Interviewer: A phenylalanine juts from a helix at the modelled binding site of our target, the Hyphomicrobiales phage tail assembly chaperone protein (E, or 41 or 14). Facing it is a 64-residue helical minibinder.

The target, possibly one domain of the protein: MKKQIVTLASPITINGKDVNEITLVREPIGRELGNFTPFDVAEGNIKALAYVLPKICSPHLPSTAIKDMSTGNIMAMTAGFNRFFDGLEPDGLVKTVETNPSQTTTSTTSPSQSDQKA

The starting binder: MSPHFRRLDRSYRRFLRFAASREEAEEVLRMYQNLAYLKRRQYGLDEEDYREVLRLLEERAAAA

The predicted pose of the binder on its target:
């Protein structure tokens, strides 16, 4: 079983000690998902994260610690969980994302125009 | 579009907004392209919806 090491966006305090790194020691098993799917966890559903991650975290984090995390730390934990899906890439050709690193020299424009509720 | 893909796009937009660099945004895009593929396989979702969500993910990454 492959571990996933999560570097937190900001430290949290566990038992009086500052921690900036949480390890997801293994994938959760089906029983540990409860009524959630792996996709609920992978998509950052806070109820799913708070239910599932305490079962696989080292050091241990209770569900309340997950719920009290900053948004940045929640995103870091979610991205860490997503790394368990690496190597499950689709068979055959998958569309390759091309990057244009030189296109944004000074783009500080205000946000999404088409940001609609889903 | 399938509720599975609508939920995925909603989650994607949240992550994308917290990307601090182009490289991080590309990582988020790659993660969500993989999730879209896995969801399509798991739930037998429509191919047209799948192509549309992939297009939407790419459009949002380019706009970020």
């Amino acid at each position: 079983m492959k571990k996933q090491i999560v570097t937190l966006a900001s430290p949290i305090t566990i038992n009086g000690k500052d921690v900036n790194e949480i390890t997801l020691v293994r994938e959760p098993i089906g029983r540990e998902l409860g009524n959630f799917t792996p996709f609920d966890v992978a998509e950052g559903n806070i109820k799913a994260l708070a239910y599932v991650l305490p079962k696989i975290c080292s050091p241990h984090l209770p569900s309340t610690a997950i719920k009290d995390m900053s948004t940045g730390n929640i995103m870091a934990m979610t991205a860490g969980f997503n790394r368990f899906f690496d190597g499950l890439e689709p068979d055959g050709l998958v569309k390759t994302v091309e990057t244009n690193p030189s296109q944004t020299t000074t783009s500080t424009t205000s946000p999404s125009q088409s940001d609609q509720k889903a | 579009m399938s509720p599975h893909f609508r939920r995925l796009d909603r989650s994607y937009r949240r992550f994308l907004r917290f990307a601090a660099s182009r490289e991080e945004a590309e990582e988020v895009l790659r993660m969500y392209q993989n999730l879209a593929y896995l969801k399509r396989r798991q739930y037998g979702l429509d191919e047209e919806d799948y192509r549309e969500v992939l297009r939407l993910l790419e459009e949002r990454a380019a706009a970020a």

How do they meet?

Designer: All structures and binding changes here are computed, with nothing measured in a lab. That phenylalanine, target F39, is surrounded by L35, L38, K39, Q42 and Y43 from the binder's second helix. The first helix lays F15 and F18 against target M75.

Interviewer: We start with that as the working design. Is the binder replacement K39R deleterious?

Designer: Yes, it is predicted to be severely deleterious. Binder K39 lies against target F39 and forms a salt bridge with target E43. With arginine, no reliable binding arrangement emerges. The charge is preserved, so the broader tip may fit poorly.

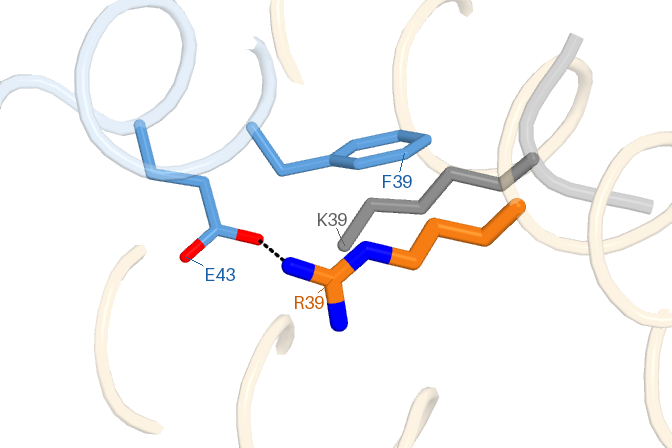
K39R is shown with target F39 and E43, the old side chain in gray, the new in orange and target residues in blue. These views use one predicted model apiece and draw its polar contacts as dashes; the discussion ignores those that don't recur across predictions.

Interviewer: Do L8Y and L38S together improve binding?

Designer: No, predicted binding is far worse. Binder L8, on the first helix, only grazes target E43, while L38 covers target F39 and F85. The variant cannot be placed confidently. Putting a small polar serine beside those rings is a plausible cause, but this trial cannot separate the replacements.

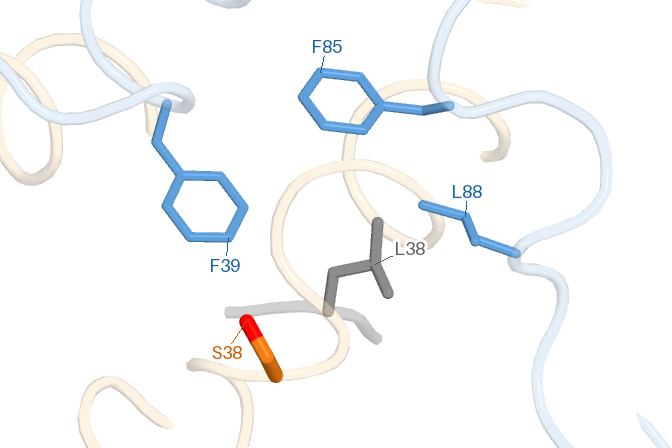
L38S is overlaid on the earlier pose beside target F39, F85 and L88.

Interviewer: Gain, loss or no change from H4E?

Designer: A predicted loss. Binder H4, early in the first helix, has no consistent target contact, yet glutamate leaves the docking uncertain. The contacts don't explain this.

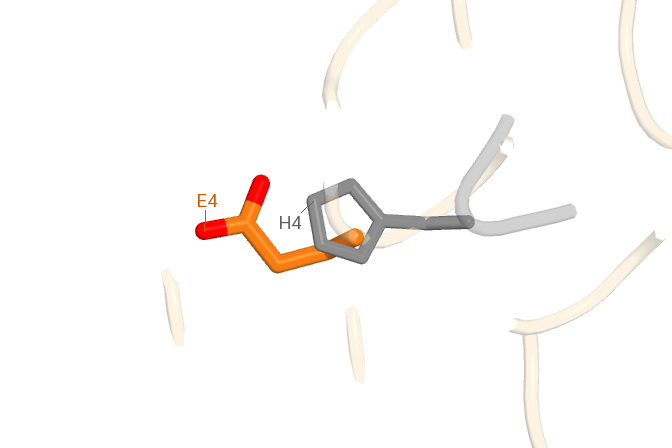
H4E is shown with no target residue close enough to draw.

Interviewer: What does Y43I do to binding?

Designer: Modelled binding becomes much weaker. Binder Y43 rests against target F39, and with isoleucine no convincing complex forms. A short, branched side chain probably cannot reproduce the contact between two aromatic rings.

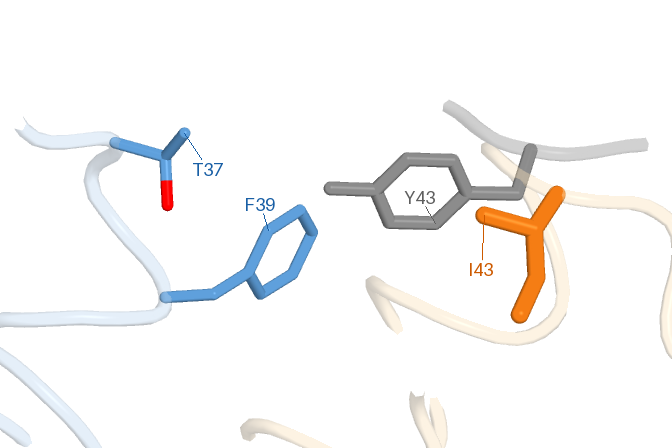
Y43I is shown with target T37 and F39.

Interviewer: Might N34K be expected to bind more poorly?

Designer: No, it is expected to bind better. Binder N34, on the second helix, hydrogen-bonds to the backbone of target F85. Lysine instead lies along target F85 and E89 and forms a salt bridge with D86, and the binder shifts position. A long, positive side chain seems to suit this acidic loop. N34K joins the working design.

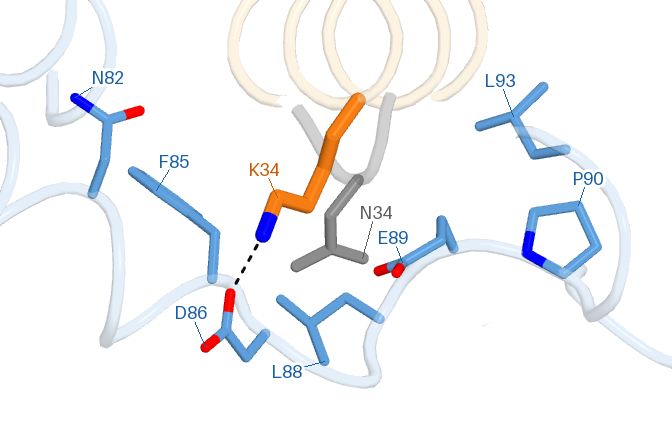
N34K is shown with target residues including F85, D86 and E89.

Interviewer: Imagine the working design with K39N and R41Y. How would affinity compare?

Designer: Predicted affinity is far lower. Binder R41, on the second helix, only brushes target L88, whereas K39 engages target F39 and E43. The variant has no dependable placement. Asparagine cannot keep the salt bridge, though the tyrosine may also contribute.

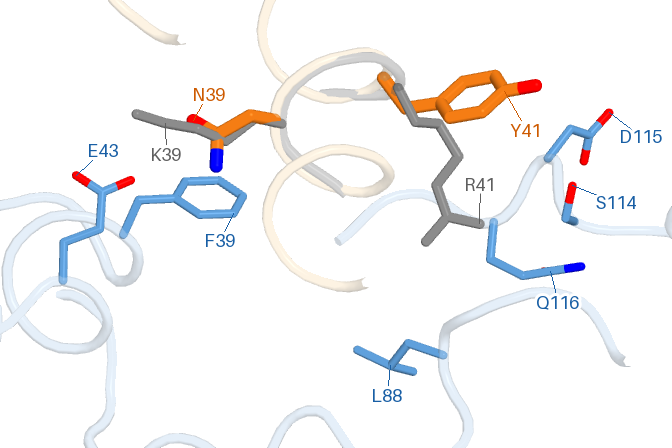
K39N and R41Y are overlaid on the earlier pose near target residues including F39, E43 and L88.

Interviewer: Is R41H alone deleterious?

Designer: Yes, the prediction is unfavorable. Histidine gives up the light touch on target L88. Elsewhere, binder K39 gains packing against target E43, but binder L35 loses contact with target F39. This peripheral position may influence how the central residues sit.

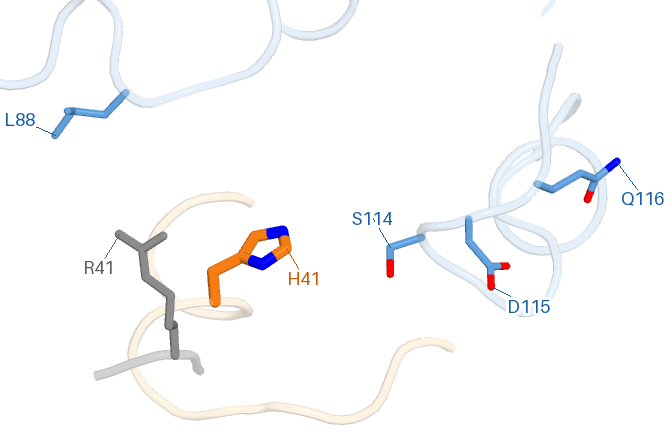
R41H is shown with target L88, S114, D115 and Q116.

Interviewer: Does M31L make it bind better?

Designer: No, it is predicted to bind worse. Either side chain reaches from the second helix to target A79 and N82, so the contacts offer no explanation. Flexible methionine may simply fit better than branched leucine.

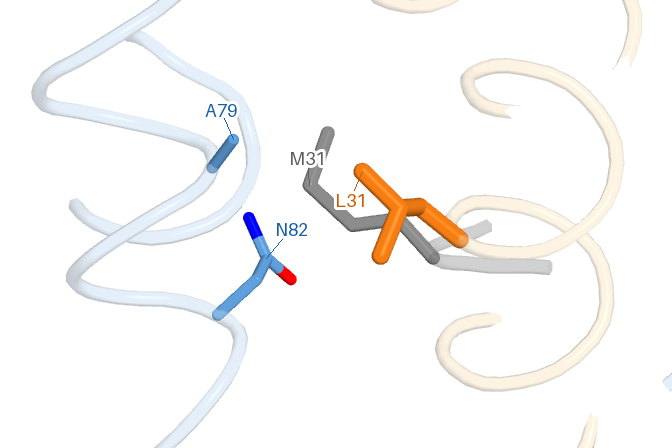
M31L is shown with target A79 and N82.

Interviewer: Gain, loss or no change from L8R with F18V?

Designer: A large predicted loss. In the working design, binder L8 skims target E43 and F18 leans on target T71. The variant's position becomes uncertain. Valine has less reach and favors helices less, but either replacement could be responsible.

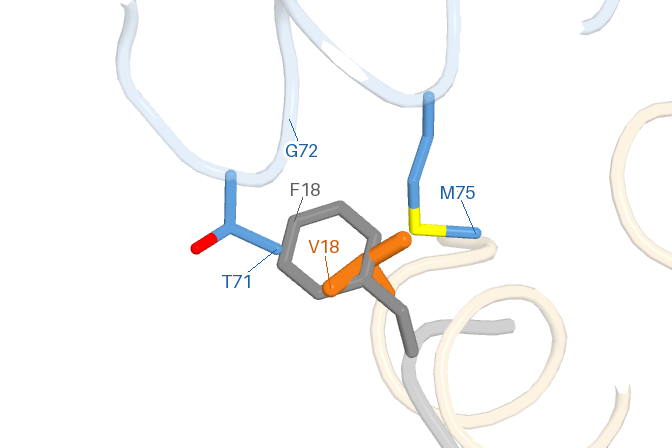
F18V is overlaid on the earlier pose beside target T71, G72 and M75.

Interviewer: What consequence does Q42E have?

Designer: Essentially none for computed binding, so glutamine stays. Both side chains touch target F39, suggesting that their shared carbon stem matters more here than the charge at the tip.

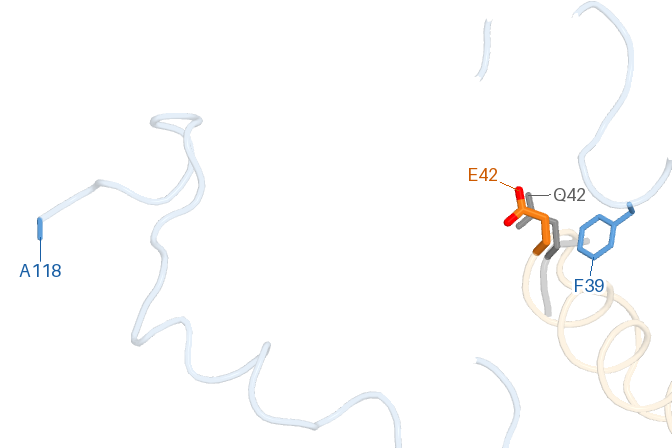
Q42E is shown with target F39 and A118.

Interviewer: Might S11N with F18L bind more poorly?

Designer: Yes, poorer binding is expected. Binder S11, on the first helix, hydrogen-bonds to the backbone of target E43, and asparagine still bonds to that residue. Binder L18 keeps target T71 and adds M75. Elsewhere, binder L8 settles against target E43, while binder M31 loses target A79. New contacts evidently need not improve the fit, and neither replacement can be singled out.

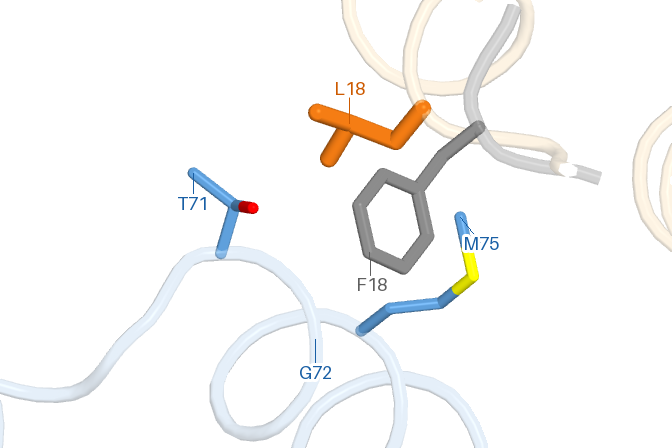
F18L is shown with target T71, G72 and M75.

Interviewer: Picture a version differing only by Y32F and Q42A. How does its affinity compare?

Designer: Predicted affinity is higher. Binder Y32, on the second helix, hardly reaches target A42 and E43, while phenylalanine sits against E43. The binder's new alanine retains contact with target F39. Shedding polar groups may allow a closer fit, but the credit belongs to the pair. Both enter the working design.

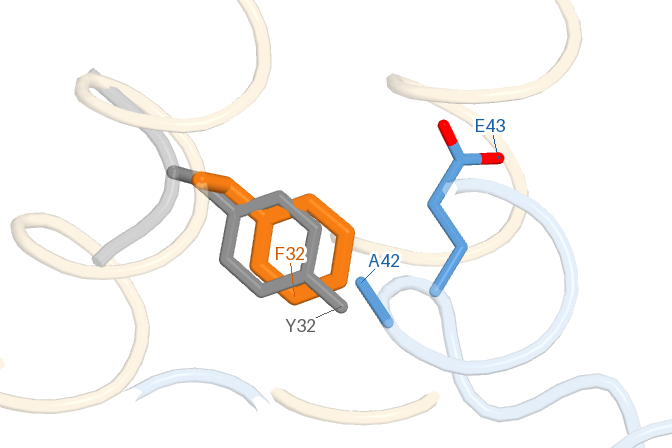
Y32F is shown with target A42 and E43.

Interviewer: Is K39A with R41K deleterious?

Designer: Yes, strongly so in the prediction. Binder A39 still touches target F39 but has no salt bridge to E43, and binder K41 makes no lasting contact. Binder S11 also loses its packing against target E43, and K34 loses a hydrogen bond to the backbone of target N82. Every trial removing K39 has fared badly, which suggests lysine's shape and charge both matter, although only K39R isolates that position.

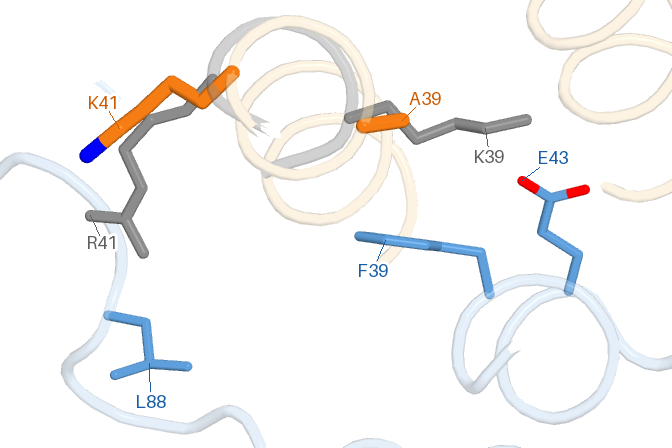
K39A and R41K are shown with target F39, E43 and L88.

Interviewer: Does E58Q improve binding?

Designer: No, predicted binding stays about the same. Binder E58, on the third helix, grazes target K95, while glutamine hydrogen-bonds to target E98. An exposed bond may add little because water competes for it. E58 stays.

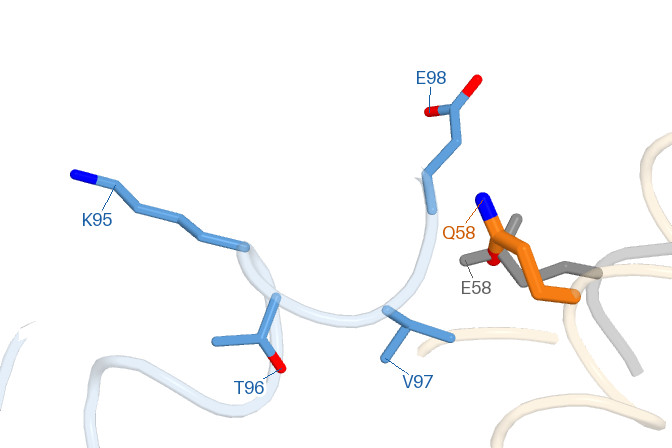
E58Q is shown with target K95, T96, V97 and E98.

Interviewer: Gain, loss or no change from R40K?

Designer: No appreciable change is predicted. Neither residue at this second-helix position holds a target contact, and both are positive. The working design keeps arginine.

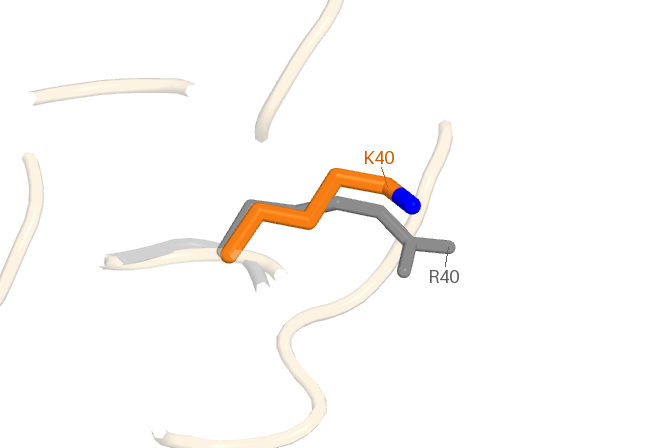
R40K is shown with no target residue near enough to draw.

Interviewer: What happens to binding with K34R?

Designer: Modelled binding is roughly unchanged. Arginine keeps the contacts with target F85 and E89 and the salt bridge to D86, trading the backbone bond to N82 for packing against D86. Either long, positive side chain appears to serve, and lysine stays.

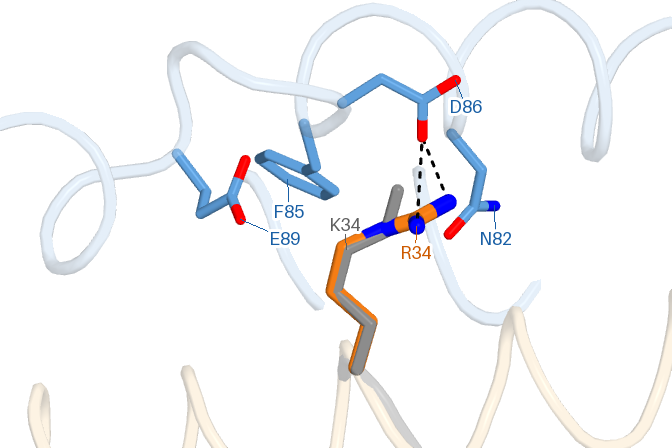
K34R is shown with target N82, F85, D86 and E89, the old binder overlaid on the new pose.

Interviewer: Might Q33D bind more poorly?

Designer: Yes, much poorer binding is expected. Binder Q33, on the second helix, only brushes target L93 and K95, yet aspartate leaves no trustworthy complex. Such faint contacts don't explain the loss. Aspartate might weaken the helix or repel the target's acidic loop.

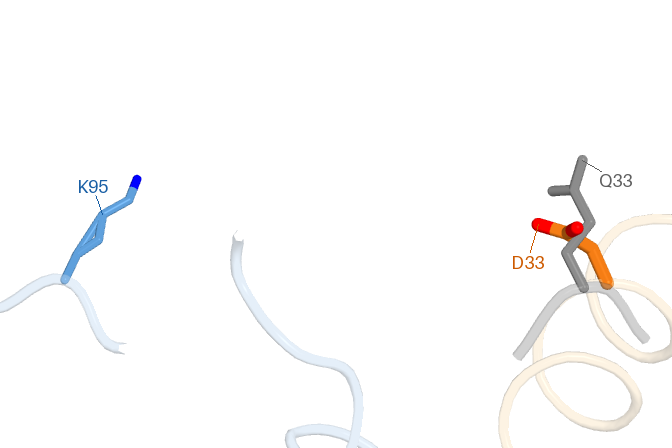
Q33D is shown with target K95.

Interviewer: Which design comes out best overall?

Designer: The one carrying Y32F, N34K and Q42A. It is predicted to bind far better than the start, with a confidently modelled interface.

Its sequence: MSPHFRRLDRSYRRFLRFAASREEAEEVLRMFQKLAYLKRRAYGLDEEDYREVLRLLEERAAAA

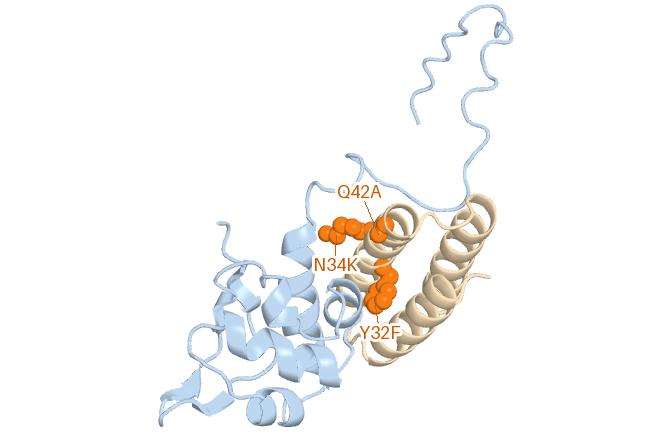
The final complex shows the target in pale blue and the binder in pale orange, with side chains changed from the start as orange spheres.

Interviewer: What does this target want from a binder?

Designer: The predictions favor a hydrophobic helix face over target F39 and F85, built from binder L35, L38 and aromatic Y43. Beside it, they favor lysine at binder position 39 for target E43, and lysine or arginine at 34 for target D86. Methionine is preferred to leucine at binder position 31, and binder F32 and A42 are favored as a pair. On the first helix, S11 meets target E43, F15 covers target M75 and T78, and F18 meets target T71, though no trial isolates their roles.

The predictions argue against replacing binder K39, even with arginine, or trimming the large hydrophobic side chains around target F39. They also disfavor H4E, Q33D and R41H, so a binder position with little target contact is not necessarily free to change.